Single substitutions in a nanobody directed at a Rieske domain-containing protein

The nanobody covers a patch of strands and loops on a Rieske domain-containing protein from unclassified Euryarchaeota, where aromatic side chains lie beside acidic residues and an accessible stretch of backbone. All structures and binding outcomes described here come from computation rather than experiment.

Target sequence: MSTDVVLCKVADIPDGTIKHFEIMGYDLAAIHVGGTFYGLDAACTYKWANLADGTIDSERMVLICSDCKGSWDLKTGQPVDPPAQFPLTVYEVATVGDDVILTFTY

Starting nanobody, numbered sequentially rather than by an antibody scheme: QVQLVESGGGLVQPGGSLRLSCAASGFTFSNYVMIWVRQAPGKGPEWIAYIFRGRPIIRDDSTKGRFTISRDNAKNTLYLQMTSLKPEDTALYYCARKLVHRLKPDYRGPGTQVTVSS

Modelled complex:
Amino acid sequence: MSTDVVLCKVADIPDGTIKHFEIMGYDLAAIHVGGTFYGLDAACTYKWANLADGTIDSERMVLICSDCKGSWDLKTGQPVDPPAQFPLTVYEVATVGDDVILTFTY
Amino acid sequence: QVQLVESGGGLVQPGGSLRLSCAASGFTFSNYVMIWVRQAPGKGPEWIAYIFRGRPIIRDDSTKGRFTISRDNAKNTLYLQMTSLKPEDTALYYCARKLVHRLKPDYRGPGTQVTVSS
């Protein structure tokens, strides 16, 4: 099951930043790195902090939780640095013109 | 309707043990992250431990090694085994459920009081 959701305009998520969205009852994070957008669950699977308050390490392409300091791969959602242990769900995000569009799969 | 009902609290001396239970009904128990939270008077809620996909995590350093979280999906019951209890463990203990894709729990029980006093 999937549906496309218009999240926002490209300008609403500046390069190197993260924005939280609630889509279909899920808390998701949209991440902008170098013109490419990534979509992940926003709920940290260790302490359940909002990952949209985290940081991006663009060299390793990971999202780092501001609370527990665990990290997840932006492309795969797989845990990278402890205490991250459980993966995040990955959602495809694309641009169409200046719209950021997430494909919500459930 | 969703229900979470805690039991097993009470008055206990320092060094003692208690086992808390949380009986769940009205939802598919195995699909949720289950959490033990405590709240002492005048303090905010403190997430002590959670269990996700059969993997327990003790979140609070002060209870590490003393508290064990577990769940029995066949009985729809969450447990917290507490040992070496200290006066600072005195609090209302409640369980909560959370979908993995949500930031916050969407339901909690009324709690069971644990009082540790000599």
């Amino acid at each position: 099951m999937s549906t496309d959701v218009v999240l926002c305009k490209v300008a609403d998520i500046p390069d190197g930043t993260i924005k939280h969205f609630e889509i279909m009852g899920y808390d998701l994070a949209a991440i902008h790195v170098g013109g490419t957008f990534y979509g992940l669950d926003a709920a940290c699977t260790y302490k359940w902090a909002n990952l949209a308050d985290g940081t991006i390490d663009s060299e390793r392409m990971v999202l780092i939780c501001s609370d527990c300091k665990g990290s997840w791969d932006l492309k795969t959602g797989q845990p990278v640095d402890p205490p991250a242990q459980f993966p995040l769900t990955v959602y495809e995000v694309a641009t169409v013109g200046d719209d950021v569009i997430l494909t919500f799969t459930y | 309707q969703v229900q979470l009902v805690e039991s097993g609290g009470g008055l206990v001396q320092p060094g003692g043990s208690l086992r808390l239970s949380c009986a769940a009904s009205g939802f598919t128990f195995s699909n949720y992250v289950m959490i033990w939270v405590r709240q002492a008077p005048g303090k905010g809620p403190e997430w002590i431990a959670y269990i996700f996909r059969g993997r327990p995590i003790i979140r609070d350093d002060s209870t590490k090694g003393r508290f064990t979280i577990s769940r029995d999906n066949a009985k729809n019951t969450l447990y917290l085994q507490m040992t070496s209890l200290k006066p600072e463990d005195t609090a209302l203990y409640y369980c909560a459920r959370k979908l993995v894709h949500r930031l916050k729990p969407d339901y909690r029980g009324p709690g069971t009081q644990v009082t540790v006093s000599s």

Initially, the binder's CDR2 lies against target Tyr46, Lys47, Trp48 and Phe86, while CDR3 runs along target Gly25 to Asp27. Each mutant is compared with the template, meaning the best design so far.

Tyrosine in place of Phe52, in CDR2, makes the predicted interaction stronger than that of the starting design. Phenylalanine touches only target Phe86, whereas tyrosine also meets Trp48, suggesting that the ring now bridges two aromatic loop residues. This mutant becomes the template.

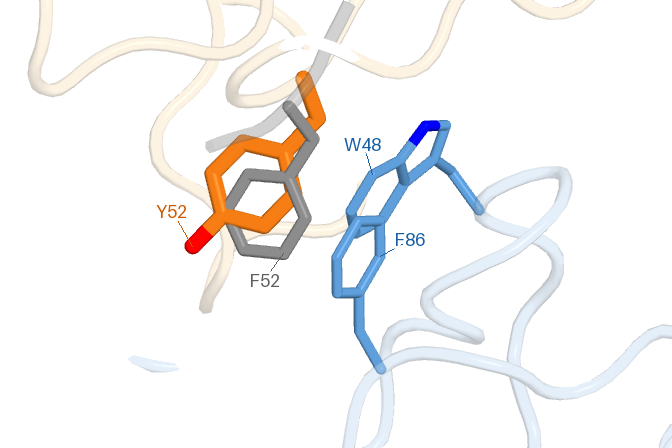
Tyrosine (orange) in place of Phe52 (gray), with target Trp48 and Phe86 (blue). Only one of the repeated predictions is pictured each time, with dashes for its possible hydrogen bonds; some don't hold up in repeat predictions, and the text doesn't count them.

The mutant with glutamine in place of Tyr50, in CDR2, is predicted to bind about as well as the template. Glutamine keeps the hydrogen bond to the target's Tyr46 backbone and the contact with Trp48, but loses packing against Tyr46. A new hydrogen bond from binder Arg55 to the target's Pro83 backbone may compensate. The template is unchanged.

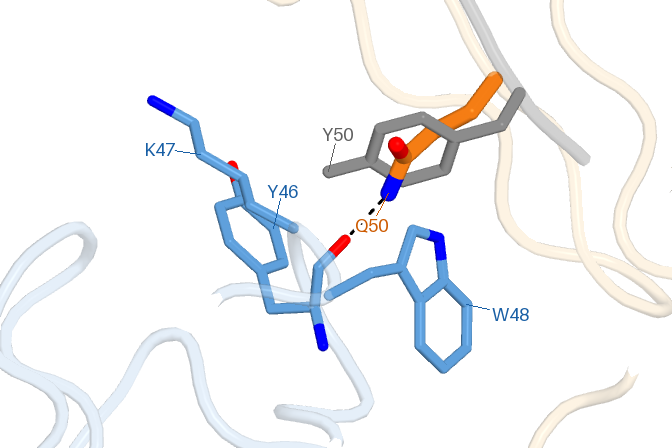
Glutamine in place of Tyr50, with target Tyr46, Lys47 and Trp48.

Tryptophan in place of Tyr52 is estimated to diminish binding greatly. Tyrosine rests against target Trp48 and Phe86, but the mutant cannot be placed reliably on the target. The larger ring system may not fit there.

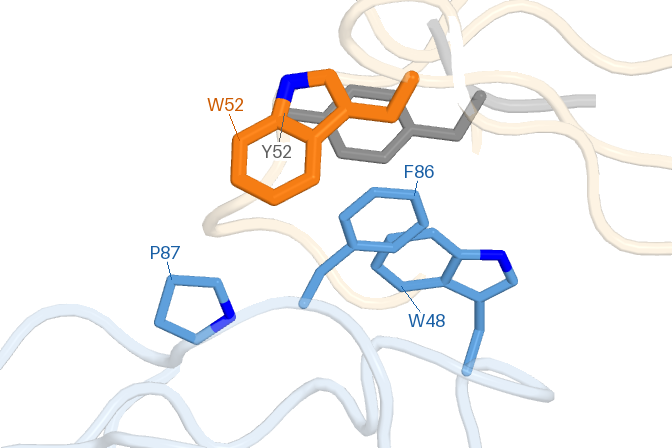
Tryptophan in place of Tyr52, with target Trp48, Phe86 and Pro87.

With threonine in place of His101, in CDR3, modelled binding is severely impaired. Histidine packs against target Tyr26 and Asp41, hydrogen-bonds to Asp41, and pairs its backbone with that of Asp27. No dependable complex emerges with threonine, which is polar but probably cannot reproduce the ring's reach and shape.

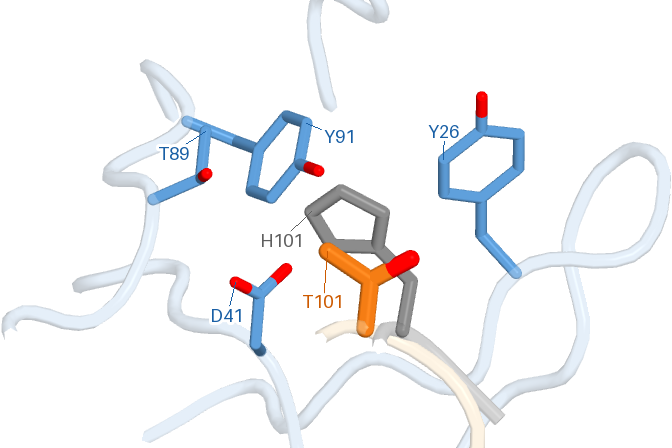
Threonine in place of His101, with target Tyr26, Asp41, Thr89 and Tyr91.

Isoleucine in place of Leu103, in CDR3, makes the computed interaction much weaker. Leucine nestles against target Asp27, Ala43 and Asn50, and its backbone hydrogen-bonds to Asp27. The mutant's position is uncertain. Since the two side chains are isomers, branching next to the backbone is a plausible cause.

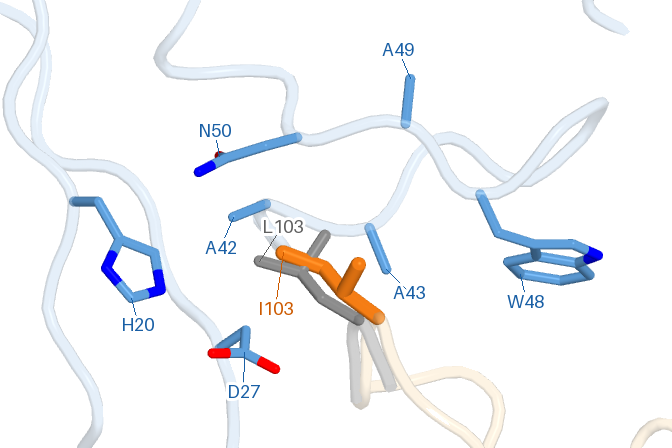
Isoleucine in place of Leu103, with target residues including Asp27, Ala43 and Asn50.

The mutant with isoleucine in place of Tyr52 is predicted to bind far worse than the template. The ring spanning target Trp48 and Phe86 is gone, and no clear binding mode remains. Hydrophobicity alone appears insufficient here.

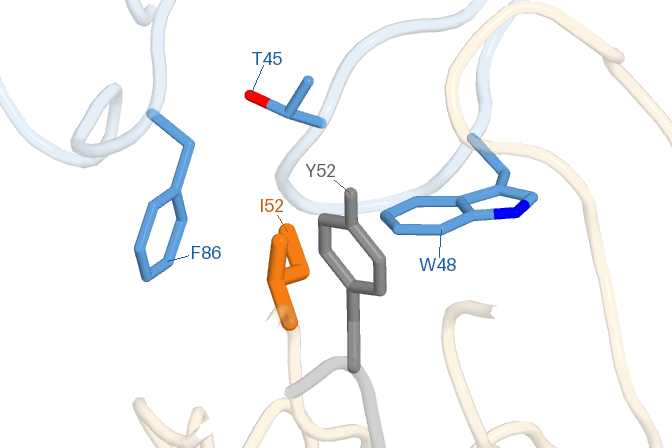
Isoleucine in place of Tyr52, with target Thr45, Trp48 and Phe86.

Leucine in place of His101 is estimated to reduce binding sharply. Leucine approximates histidine in bulk, but its side chain cannot hydrogen-bond to target Asp41, which may explain why the mutant has no well-defined placement.

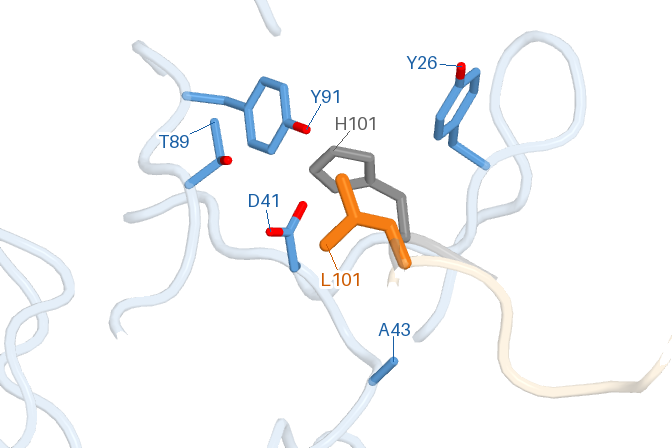
Leucine in place of His101, with target residues including Tyr26, Asp41 and Ala43.

With leucine in place of Tyr52, predicted binding is heavily impaired, and the arrangement of the complex is unresolved. Leucine branches differently from isoleucine yet fares similarly, suggesting that target Trp48 and Phe86 prefer a flat ring as their partner.

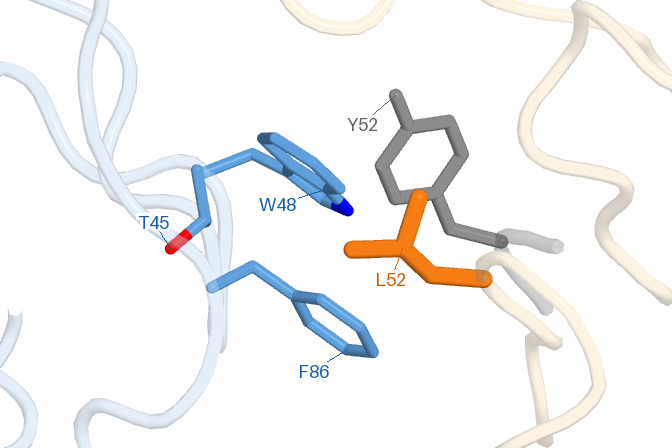
Leucine in place of Tyr52, with target Thr45, Trp48 and Phe86.

Serine in place of Arg102, in CDR3, makes the modelled interaction stronger. Arginine forms salt bridges with target Glu22 and Asp27, packs against Gly25 and hydrogen-bonds to its backbone. Serine retains only that hydrogen bond, so the contacts do not explain the gain. Possibly the salt bridges return less than it costs to desolvate and immobilize arginine. Ser102 joins Tyr52 in the template.

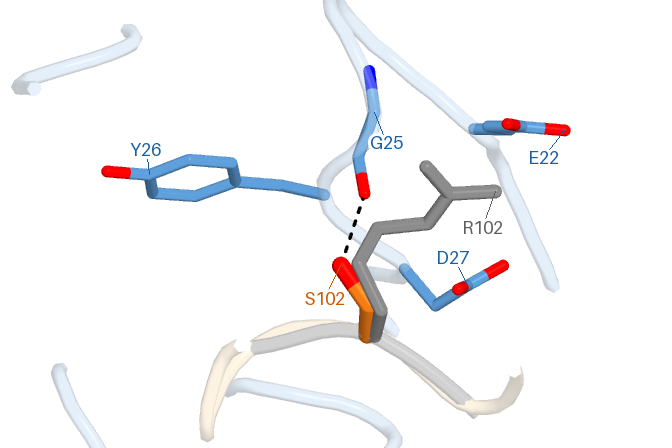
Serine in place of Arg102, with target Glu22, Gly25, Tyr26 and Asp27.

The mutant with glutamate in place of Tyr52 is expected to bind worse than the template. Glutamate gives up target Trp48 and Phe86 without finding a lasting partner. Binder Arg53, Ile57 and Val100 also lose their packing against target Phe86, Tyr46 and Trp48, respectively, although binder Ile35 now reaches that tryptophan. A carboxylate seems ill suited to this aromatic patch, but the contacts do not show why it costs less than leucine or isoleucine.

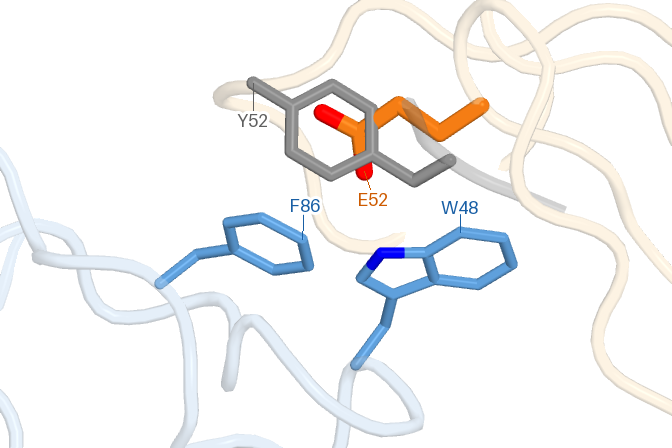
Glutamate in place of Tyr52, with target Trp48 and Phe86.

Histidine in place of Tyr50 is estimated to boost binding greatly. In the current template, tyrosine touches only target Trp48. Histidine packs against target Lys47 and Trp48 and hydrogen-bonds to both Trp48 and the Tyr46 backbone, so a compact polar ring appears to suit this loop. Binder Arg59 also gains a hydrogen bond to the target's Lys47 backbone, and binder Leu99 now meets target Tyr26. His50 is carried forward.

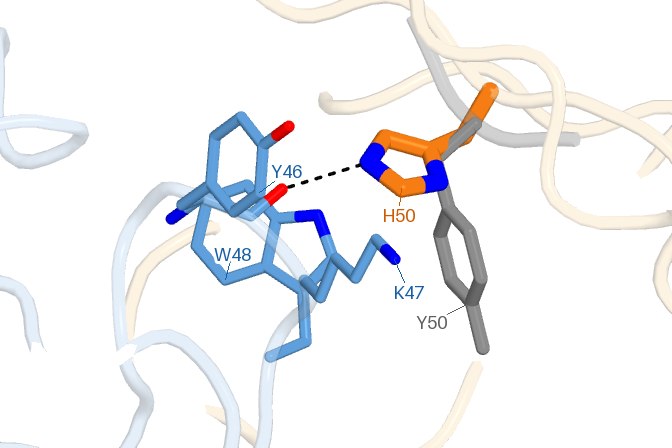
Histidine in place of Tyr50, with target Tyr46, Lys47 and Trp48.

With glutamine in place of His50, computed binding is severely impaired. The nanobody sits differently, and residue 50 leaves the target's Tyr46 to Trp48 loop for packing and a backbone hydrogen bond with target Tyr26. Glutamine roughly matches tyrosine in the earlier template, but apparently cannot replace histidine's combination of ring packing and hydrogen bonding.

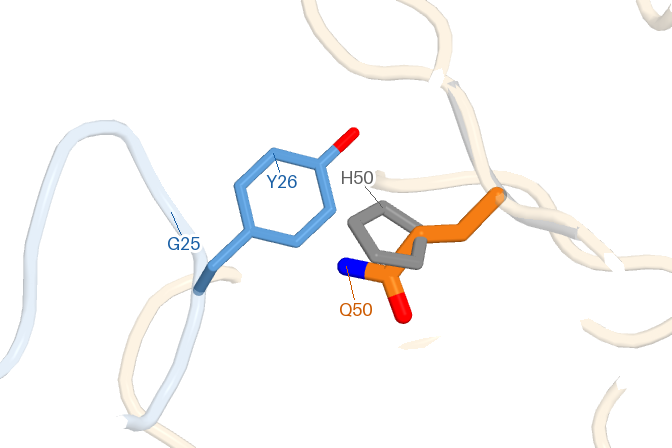
Glutamine in place of His50, with the old binder laid onto the new pose near target Gly25 and Tyr26.

Isoleucine in place of Val33, in CDR1, makes the predicted interaction weaker. Both residues lie against target Trp48, so the contacts offer no direct explanation. The extra carbon may crowd the tryptophan.

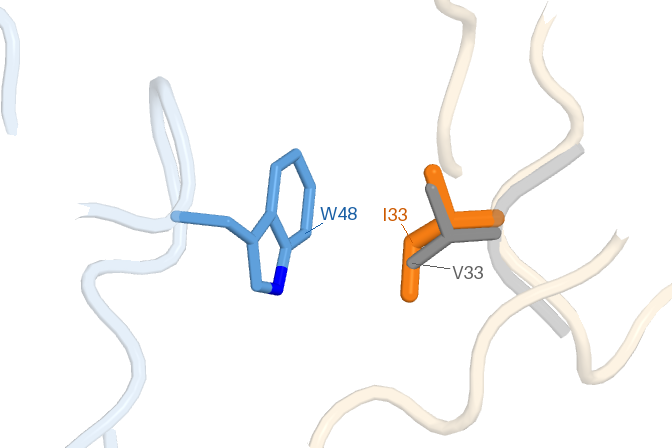
Isoleucine in place of Val33, with target Trp48.

The mutant with isoleucine in place of His101 is predicted to be a much poorer binder than the template, and it finds no reliable orientation. Like threonine and leucine, isoleucine lacks the imidazole that seems necessary to engage target Tyr26 and Asp41 together.

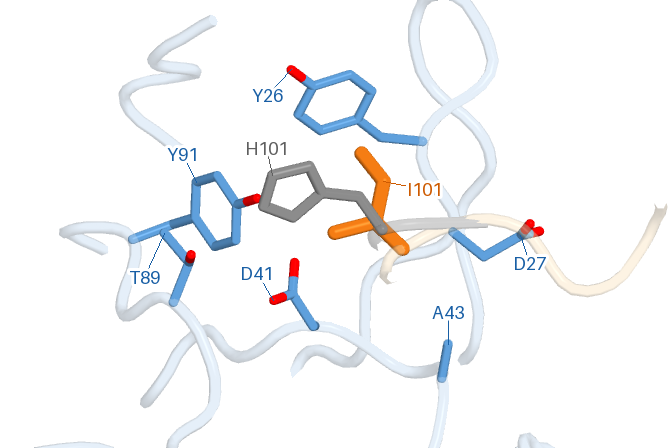
Isoleucine in place of His101, laid onto the earlier design's pose near target Tyr26, Asp27 and Asp41.

Isoleucine in place of Arg55, in CDR2, is estimated to diminish binding greatly. Arginine lies along target Tyr46, Gln85 and Phe86 and hydrogen-bonds to Gln85 and the Pro83 backbone. In the mutant the nanobody shifts, and isoleucine instead touches target Met24 and Tyr106, while binder His50 and Leu99 lose their packing against target Lys47 and Tyr26, respectively. Arginine's length and polar tip probably help hold the binder in position.

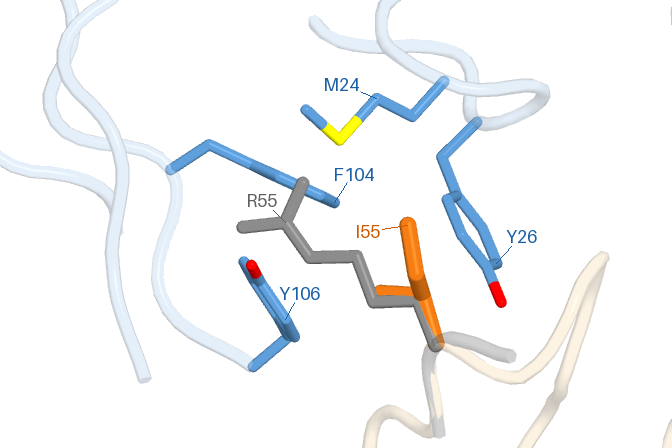
Isoleucine in place of Arg55, with the old binder laid onto the new pose near target Met24, Tyr26, Phe104 and Tyr106.

With leucine in place of Val33, modelled binding is strongly impaired. Leucine still touches target Trp48, but binder His50 loses its hydrogen bond to that residue. As with isoleucine, added bulk may disturb the fit around the tryptophan.

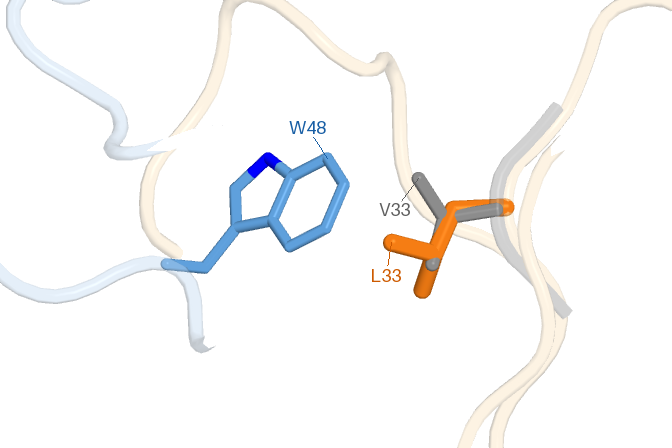
Leucine in place of Val33, with target Trp48.

Valine in place of Leu99, in CDR3, makes the expected interaction far weaker. Leucine leans on target Tyr26, whereas the mutant gives no trustworthy complex. The shorter, beta-branched valine may fall short of the ring or alter the shape of CDR3.

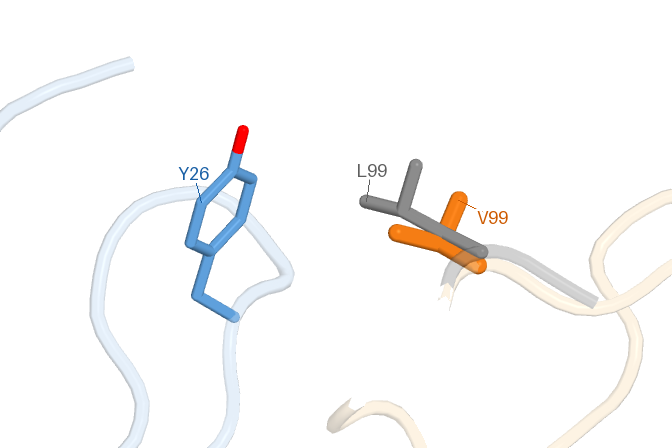
Valine in place of Leu99, laid onto the earlier design's pose near target Tyr26.

The mutant with aspartate in place of Asn31, in CDR1, is predicted to bind about as well as the template. Neither residue makes persistent contact with the target, which probably explains why the added charge matters little. Asn31 is retained.

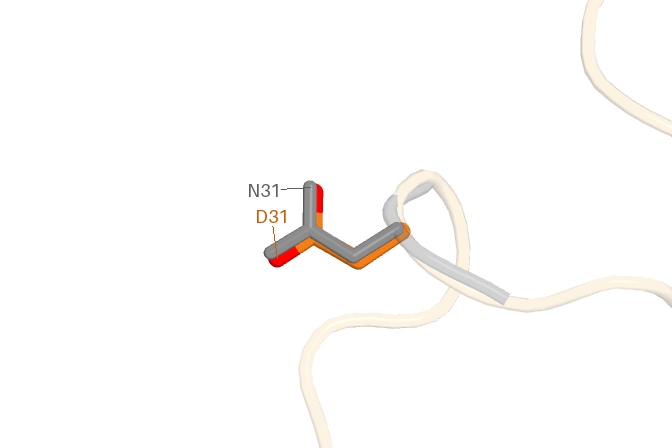
Aspartate in place of Asn31, with no target residue close enough to be drawn.

The best design overall carries histidine in place of Tyr50, tyrosine in place of Phe52 and serine in place of Arg102. It is predicted to bind far better than the starting nanobody, and its interface is modelled with confidence.

Final sequence: QVQLVESGGGLVQPGGSLRLSCAASGFTFSNYVMIWVRQAPGKGPEWIAHIYRGRPIIRDDSTKGRFTISRDNAKNTLYLQMTSLKPEDTALYYCARKLVHSLKPDYRGPGTQVTVSS

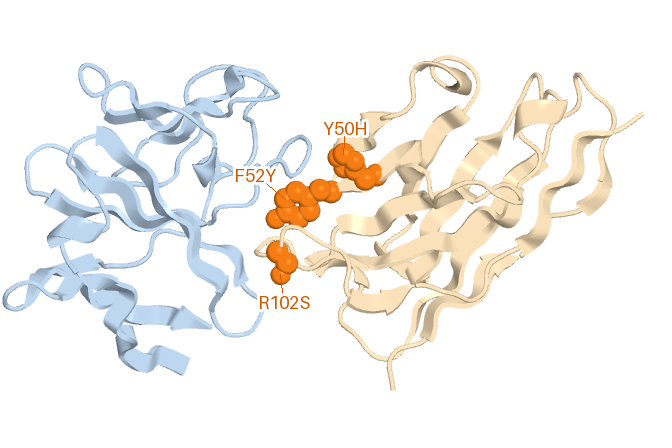
The final complex, with the target in pale blue, the binder in pale orange and the side chains that differ from the start as orange spheres.

Around target Trp48 and Phe86, the predictions favor closely fitted binder side chains: a small valine at 33, a hydrogen-bonding histidine at 50 and a single aromatic ring at 52, preferably tyrosine. A long, polar arginine at 55 engages the target's Pro83 to Phe86 loop. Near target Gly25 to Asp27 and Asp41, they favor leucines at binder positions 99 and 103, histidine at 101, and serine over arginine at 102. Binder Arg53, Ile57, Arg59, Lys98 and Val100 also make contact, but their preferences are untested.

The predictions argue against extra bulk at 33, glutamine for histidine at 50, and aliphatic, acidic or oversized residues at 52. They also disfavor the beta-branched substitutions tried at 55, 99 and 103, and the loss of the imidazole at 101. Overall, this target appears to reward precise shape and well-placed hydrogen bonds more than general hydrophobicity or salt bridges.